# Nanobody variants against an Acaryochloris TPR domain protein

The target is a putative TPR domain protein from Acaryochloris.

Target sequence: MAYDPQIYSSYELNWQLHTQAGNQCLLAGSYLEALHAYRKAIALAELMLMTAKKERRHPEAIHAYVMACHNLADNLVKLEDFQVAETTMQQALDRVVDLMHATHYFQCLRIEAAKALKMVSLKVYEFYLRLGQQDKARRVFEHNTELAQMFFSQIQPRLLSV

Starting nanobody, numbered sequentially along the chain: EVQLVESGGGVVQPGGSLRLSCAASGFTFSGYTDYWYRQAAGIERELIATIVVGGKTHYVDSVKGRFTISRDNSENTMYLQMNSLRAEDTGLYYCARVEVDRVLIQYWGQGTLVTVSS

Computed backbone of the complex, before any changes:
């Protein structure tokens, strides 16, 4: 398929519009409308990420995906759909970890994923604390903090050698 | 084969009632959040009701108090009871399902048409 520079921008614009619509609905207490908008935002963020991987551009796409997942998960918690909320938060964490470890993707994308790891780990940690699962929450946060430290030590040898 | 099939649509006068059914088949996992959407001509689908895994229900303001979503797991069927129907309720009604190990809606029905004509 030929490269089309407007494809990513089109997905990003629609992602922004659905995110803004979700946020407005949330402020108005319209939680089902917000949920619908946030699911559209996740679908667009997946297209952005797929396009970024294919074009080897737009390493920031992972942050749009994480934000969309976290917005949806927060909304699902308000709807008391805790099982789908947990899955949504875990999917964001898993995607970040998978990108960090996928050595066939371009390095800038992997670095942006690693920058997001603390935030996605904190989201899961806070969710498990709310469920009263303190030991699980601690293990998730500590494990993923260690993963981030190891990742940066491995990809920045100049910083280590100085 | 995984399917969702809606039925129960039709033509009804304002103030009337309809009960929509959504028959589910081919699913092997037992935890689901189920949705009803509707789509008026020329408009994007809108989410109007949900029943979450634990059975709690939610509705948009425009249908709250008039519509009731329910689920009968023994019959693999979900329902939408629609009372006090209005002209603005006219549209194609879809059921949708998300399994608890998924985030995005994976399965849609074909839709069933509801026409509220004065």
């Amino acid at each position: 398929m030929a490269y089309d520079p407007q494809i990513y921008s089109s997905y990003e614009l629609n992602w922004q519009l659905h995110t803004q619509a979700g946020n407005q609905c949330l402020l108005a207490g319209s939680y089902l409308e917000a949920l619908h908008a946030y699911r559209k935002a996740i679908a667009l963020a997946e297209l952005m990420l797929m396009t970024a991987k294919k074009e080897r551009r737009h390493p920031e796409a992972i942050h749009a995906y994480v934000m969309a997942c976290h917005n949806l998960a927060d909304n699902l918690v308000k709807l008391e759909d805790f099982q789908v909320a947990e899955t949504t938060m875990q999917q964001a964490l898993d995607r970040v970890v998978d990108l960090m470890h996928a050595t066939h993707y371009f390095q800038c994308l992997r670095i942006e994923a690693a920058k997001a790891l603390k935030m996605v780990s904190l989201k899961v940690y806070e969710f498990y604390l709310r469920l009263g699962q303190q030991d699980k929450a601690r293990r998730v946060f500590e494990h993923n903090t260690e993963l981030a430290q190891m990742f940066f030590s491995q990809i920045q040898p100049r910083l280590l050698s100085v | 084969e995984v399917q969702l099939v809606e039925s129960g649509g039709g033509v009804v006068q304002p103030g009337g009632s309809l009960r929509l059914s959504c028959a589910a088949s081919g699913f092997t996992f037992s935890g689901y959040t189920d949705y009803w959407y509707r789509q008026a001509a020329g408009i994007e689908r809108e989410l109007i009701a949900t029943i979450v895994v634990g059975g709690k229900t939610h509705y948009v303001d425009s249908v709250k108090g008039r519509f009731t979503i329910s689920r009968d797991n023994s019959e693999n069927t979900m329902y939408l009871q629609m009372n006090s129907l209005r002209a603005e309720d006219t549209g194609l009604y879809y059921c949708a399902r998300v399994e608890v190990d998924r985030v995005l809606i994976q399965y849609w029905g074909q839709g069933t048409l509801v026409t509220v004509s004065s």

All structures and binding changes here are computed predictions, not laboratory measurements.

## 1. T33K/V100Q

In short, predicted binding for T33K/V100Q is far worse than for the starting design, which serves as the baseline. In the baseline, T33 in CDR1 hydrogen bonds to target D81, while V100 in CDR3 rests against target Q83 and bonds to target T87 through its backbone. The mutant cannot be placed reliably on the target. The longer side chains may not fit, but neither can be blamed alone.

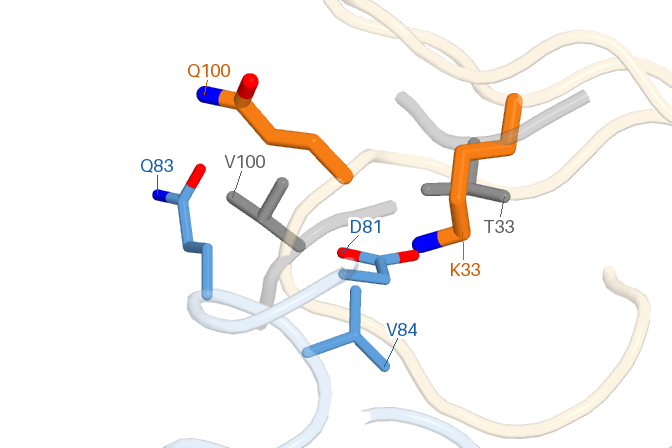
T33K/V100Q near target D81, Q83 and V84, with old side chains in gray, new ones in orange and target residues in blue. These views use one predicted model apiece and draw its polar contacts as dashes; the description keeps to bonds found in a majority of the models.

## 2. T50V/K56Y

Versus the baseline, T50V/K56Y is predicted to bind worse. In CDR2, V50 keeps threonine's contact with target L32. Y56 still lies against target E80 but cannot form lysine's salt bridge, a plausible cause of the decline. Elsewhere, binder Y35 loses its packing against target R39, and binder Y37 and L47 lose theirs against target H36.

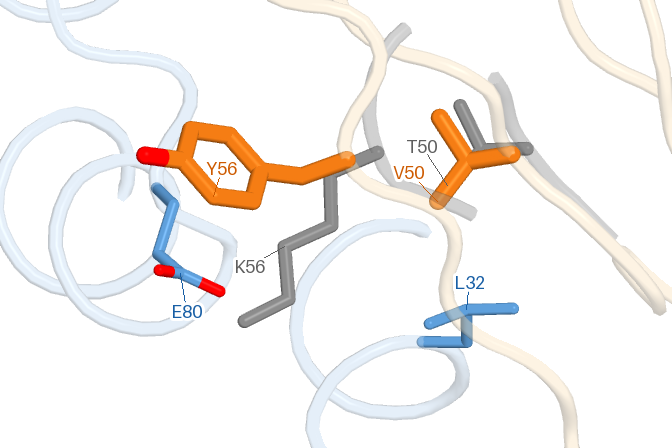
T50V/K56Y beside target L32 and E80.

## 3. K56S/V98F

Swapped into the baseline, K56S/V98F impairs modelled binding. S56 offers target E80 a hydrogen bond in place of lysine's salt bridge and packing. F98 sits against target V84, which valine only grazes, but binder Y35, Y37 and L47 shed the same contacts as in mutant 2. Both mutants remove K56, suggesting that its positive charge matters opposite E80.

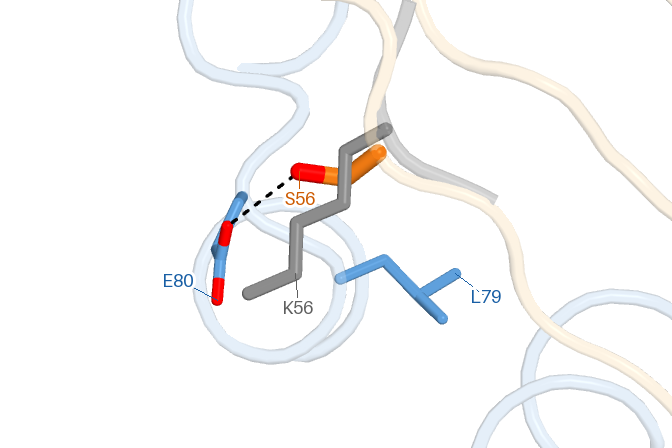
K56S beside target L79 and E80.

## 4. Y35F/Y59F

The Y35F/Y59F mutant is expected to bind less tightly than the baseline. Without its hydroxyl, binder F35 still touches target R39 but cannot hydrogen bond to it, and its contact with target L35 also disappears. Binder position 59 only skims target L32 with either ring, so Y35F is the likelier cause.

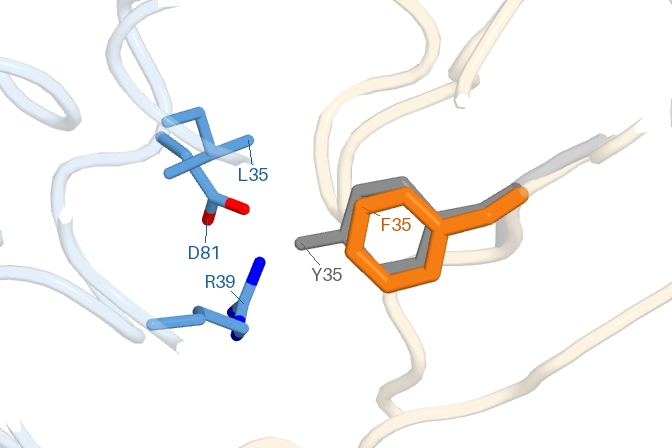
Y35F with target L35, R39 and D81.

## 5. T33N/V103F

At a glance, T33N/V103F seems to hurt predicted binding badly. Baseline V103 nestles against target T87, T88 and Q91, with its backbone bonded to target R39. Phenylalanine could crowd that site, and asparagine may not reproduce the bond from binder T33 to target D81. The mutant has no dependable binding geometry against which to check either idea.

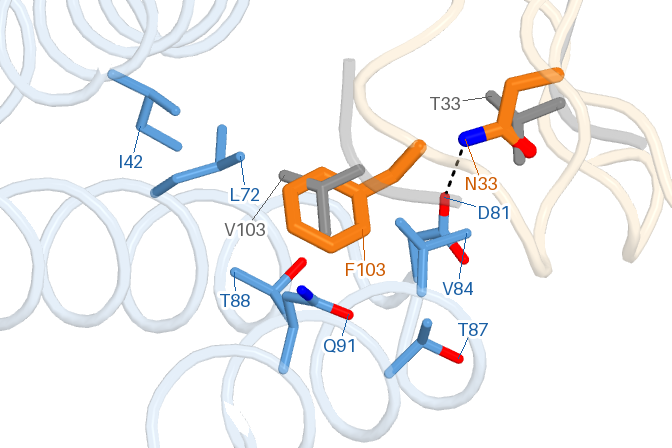
T33N/V103F among target I42, L72, D81, V84, T87, T88 and Q91.

## 6. H58Y/V100L

With H58Y/V100L, the modelled interaction is undermined. Like histidine, Y58 contacts target L32 and L79 and hydrogen bonds to the L79 backbone. Binder L100 likewise keeps valine's packing against target Q83 and its backbone bond to target T87. Both side chains grow, but the unchanged contacts do not explain the loss.

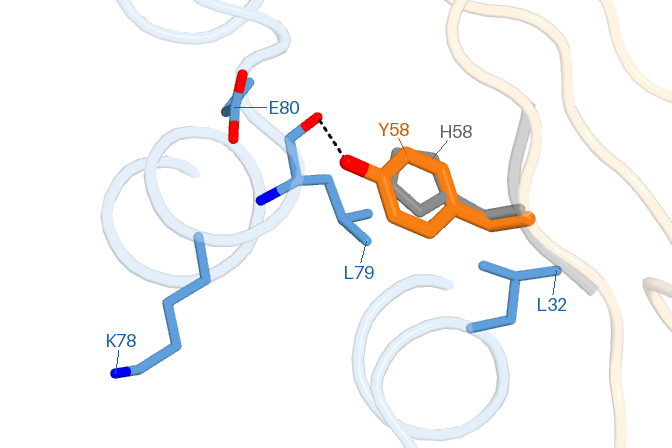
H58Y with target L32, K78, L79 and E80.

## 7. V52I/R102E

In a word, the prediction for V52I/R102E is neutral. I52 meets target D81 as valine does. Binder position 102 stays at the fringe of target V84 and T87, which may be why a charge reversal is tolerated there. Neither substitution is carried forward.

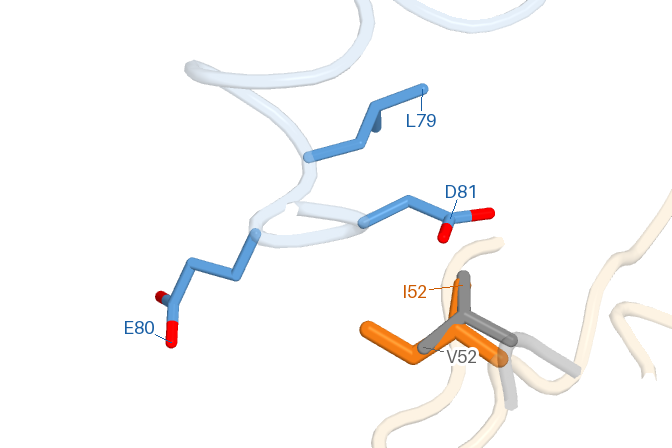
V52I beside target L79, E80 and D81.

## 8. V53R/H58L

Compared with the baseline, V53R/H58L is predicted to bind far worse. No credible complex emerges, so the new contacts are unknown. Leucine's side chain cannot supply the hydrogen bond from binder H58 to the backbone of target L79. Arginine might complement target D81 in charge, but it is much longer than V53, which only brushes target D81 and Q83. Either substitution could be responsible.

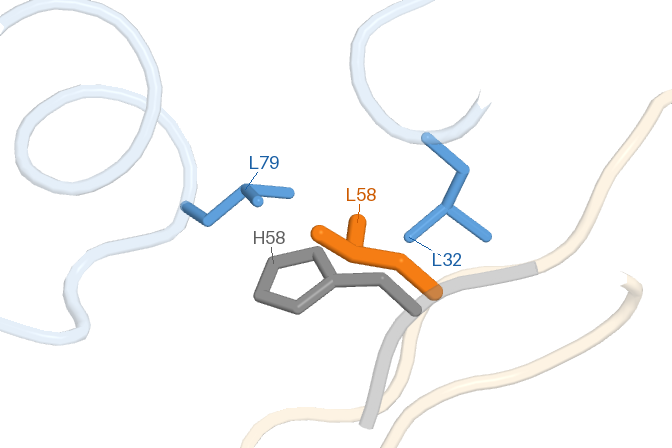
H58L next to target L32 and L79.

## 9. T33L/D101N

Introduced into the baseline, T33L/D101N severely impairs predicted binding. Leucine adds bulk and removes the hydroxyl that bonds to target D81, whereas binder D101 has only a glancing contact with target T87 to lose. That points to T33L, although the mutant's placement is too uncertain to confirm it.

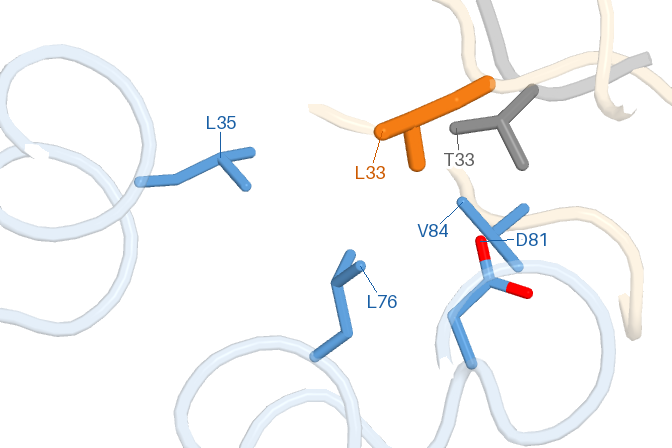
T33L among target L35, L76, D81 and V84.

## 10. T33N/Y59I

The T33N/Y59I mutant is expected to bind far less tightly than the baseline. Like mutant 5, which shares T33N, it has no reliable bound arrangement. Since binder Y59 hardly reaches target L32, suspicion falls on asparagine. Polarity alone may not suffice opposite target D81, as an amide has a different reach and shape from threonine's hydroxyl.

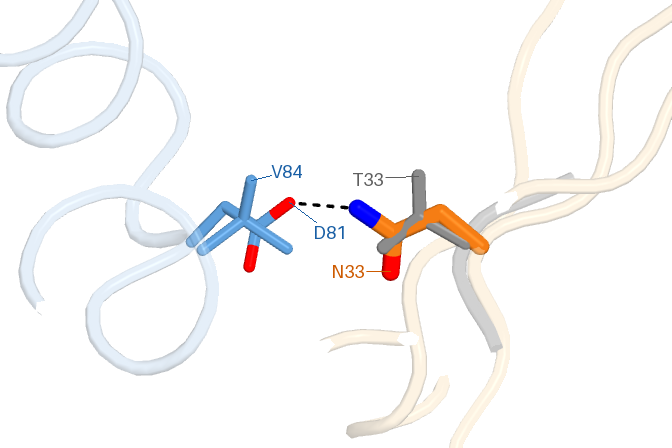
T33N near target D81 and V84.

## 11. Y32H/V53S

On a quick reading, Y32H/V53S seems to help predicted binding. Where V53 makes only marginal contact, S53 hydrogen bonds to target D81 and Q83, so a small hydroxyl appears to suit this polar patch. Binder V100 also gains contact with target V84, and binder L104 with target R39. Binder position 32 has no persistent target contact before or after, making V53S the likelier contributor. Both substitutions enter the baseline.

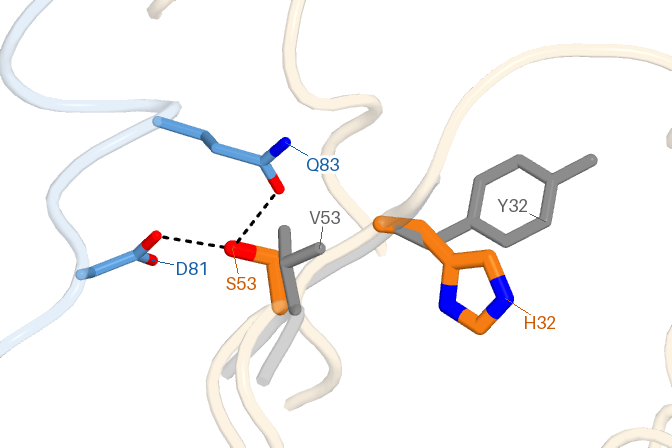
Y32H/V53S with target D81 and Q83.

## 12. T33E/T50R

Owing to T33E/T50R, the predicted interaction is weaker than in the new baseline. Binder E33 replaces a hydrogen bond to target D81 with a nearby like charge. R50 forms a salt bridge to D81 and contacts target L35 as well as L32, while binder K56 gains a bond to the target L79 backbone. However, D81 loses its packing with binder V52 and its bond to binder S53, and binder Y35 parts from target L35. The disruption around D81 probably outweighs the gains.

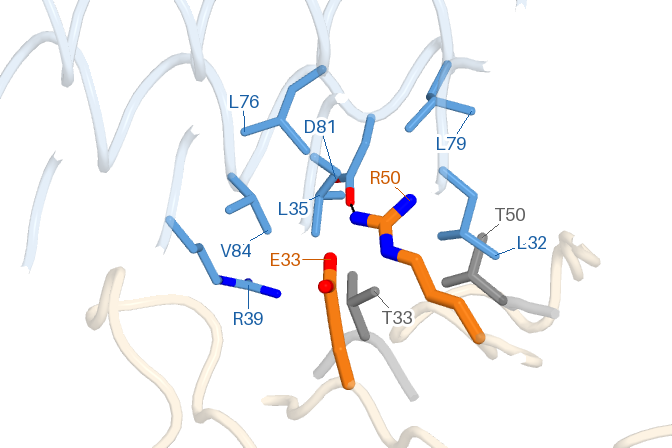
T33E/T50R among target L32, L35, R39 and D81.

## 13. V98A/L104Y

Summed up in a word, predicted binding for V98A/L104Y is worse. Y104 keeps leucine's contact with target I42 and adds a hydrogen bond to target E46, but no longer lies against target R39. A98 gives up a faint contact with target V84. Binder Y35 also loses target L35, and binder S53 its bond to target D81. The new polar contact apparently fails to repay these losses.

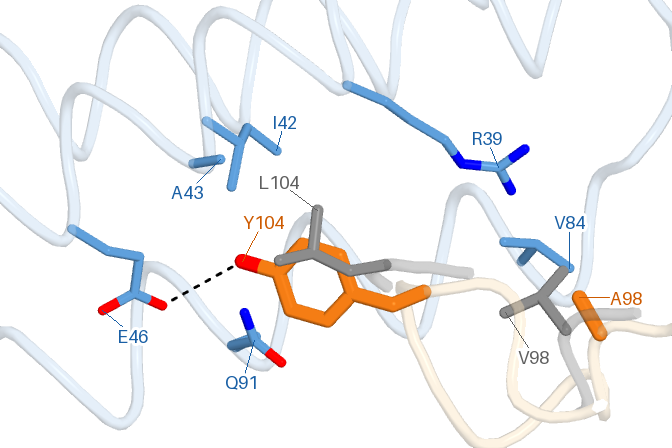
V98A/L104Y with target R39, I42, E46 and V84.

## 14. T33K/V103S

Relative to the baseline, T33K/V103S is predicted to bind far worse. As with T33K in mutant 1, no trustworthy complex is obtained, hinting that a long cation cannot replace threonine even opposite the acidic target D81. Serine also offers less surface than V103 to target T87, T88 and Q91, so both substitutions may contribute.

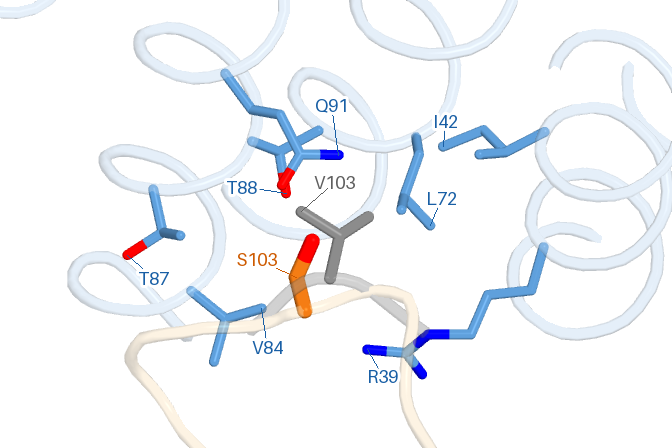
V103S laid onto the baseline's pose, near target R39, T87, T88 and Q91.

## 15. Y35R/L104R

Placed in the baseline, Y35R/L104R sharply impairs modelled binding. Binder R35 trades tyrosine's packing and hydrogen bond for a positive charge close to target R39. R104 leaves leucine's contacts with target R39 and I42, reaching target Q91 and forming a salt bridge with target E46, but it also approaches target R95. Target H36 gains a bond from binder E44 while losing binder Y37 and R45, and binder V100 loses target V84. Repulsion at either new arginine is a reasonable explanation.

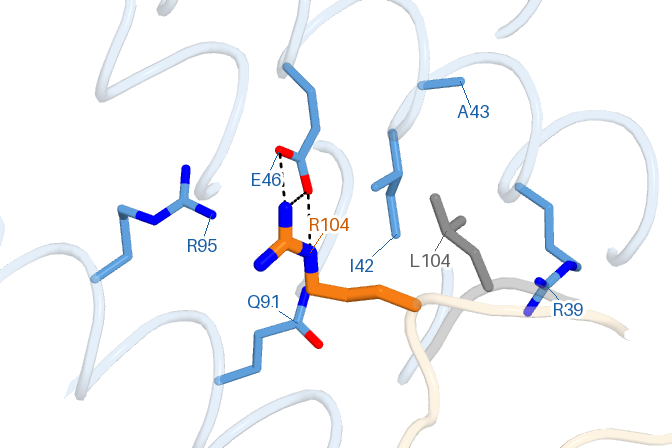
L104R among target R39, I42, E46, Q91 and R95.

## 16. T33E/V100Y

The T33E/V100Y mutant is expected to bind much more weakly than the baseline. Binder E33 finds a salt bridge with target R39, yet again brings negative charge close to target D81. Y100 retains the backbone bond to target T87 but loses valine's packing against target Q83 and V84, and binder L104 slips off R39. Charge repulsion and poorer CDR3 packing may compound each other.

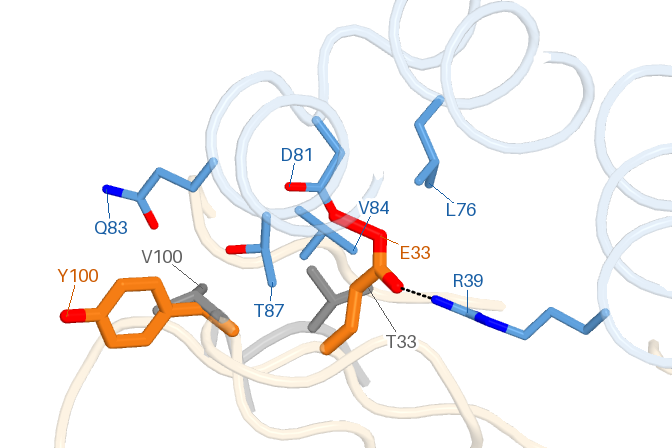
T33E/V100Y with target R39, D81, Q83, V84 and T87.

## 17. E99F/V103P

At first pass, E99F/V103P seems to improve predicted binding. P103 keeps the backbone bond to target R39 and the packing against target T87 and T88, though not Q91. Binder position 99 makes no lasting target contact in either form. New packing joins binder L47 to target L35, binder S53 to target Q83 and binder L104 to target Y65. Meanwhile, binder Y35 loses its bond to R39, and binder V60 and V100 lose target E33 and V84, respectively. Proline may steady CDR3 in a suitable shape, but its effect cannot be separated from that of E99F. Both join the baseline.

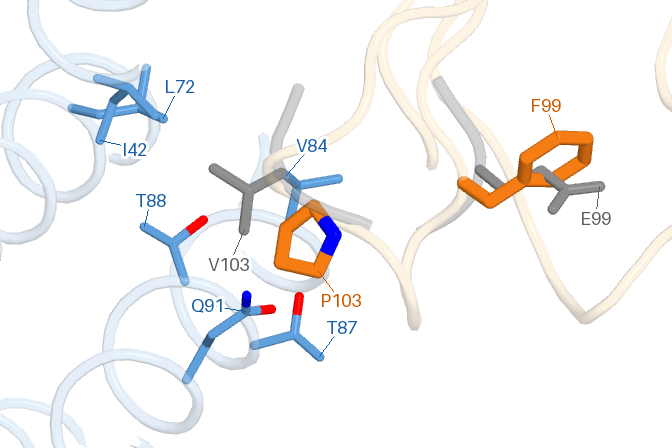
E99F/V103P with target I42, L72, V84, T87, T88 and Q91.

## 18. H32A/T33S

With H32A/T33S, the predicted interaction is essentially undisturbed. S33 preserves the hydrogen bond to target D81, suggesting that threonine's short reach and hydroxyl matter more than its methyl group. Binder position 32 still has no consistent target contact. The baseline stays as it is.

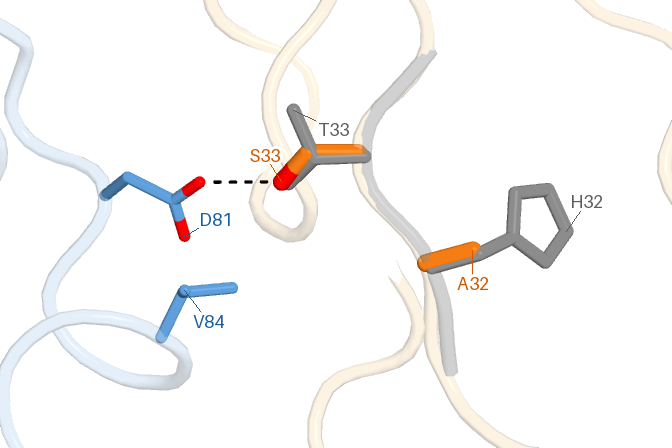
H32A/T33S with target D81 and V84.

## The best design and what the predictions favor

The best design is mutant 17, which carries Y32H/V53S/E99F/V103P. It is predicted to bind far better than the starting nanobody, with a confidently modelled interface.

Final sequence: EVQLVESGGGVVQPGGSLRLSCAASGFTFSGHTDYWYRQAAGIERELIATIVSGGKTHYVDSVKGRFTISRDNSENTMYLQMNSLRAEDTGLYYCARVFVDRPLIQYWGQGTLVTVSS

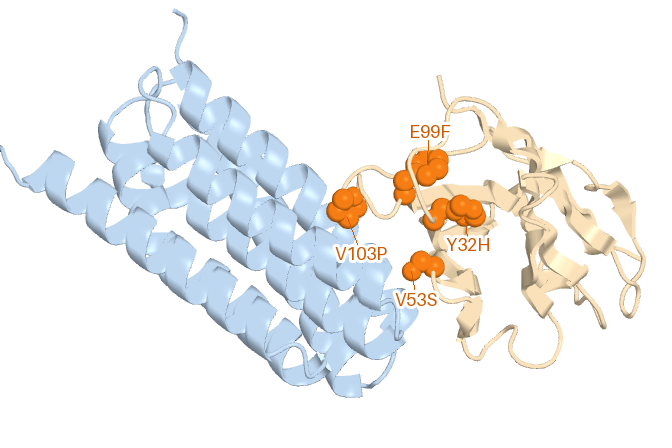
The whole final complex, with the target in pale blue, the binder in pale orange and side chains that differ from the start as orange spheres.

The predictions favor small hydroxyl side chains facing target D81 and Q83: threonine or serine at binder position 33, and serine at 53. Nearby, they favor lysine at 56 to pair with target E80, and histidine at 58 against target L32 and L79. Binder Y35 covers target L35, while framework residues Y37, E44, R45, L47 and V60 engage the helix bearing target L32, H36 and K40.

In CDR3, the preference is for modestly sized nonpolar residues: valine at 100 against target Q83, proline at 103 against target T87 and T88, and leucine at 104 among target I42, Y65, C69 and Q91. Backbone hydrogen bonds to target T87 and R39 tie this loop down.

Because the substitutions come in pairs, these preferences remain inferences. The predictions argue against larger or charged residues at binder position 33, removing the charge at 56, enlarging 100, and placing arginine near target R39 or R95. They also give little reason to pursue a new salt bridge that brings like charges together or displaces existing packing.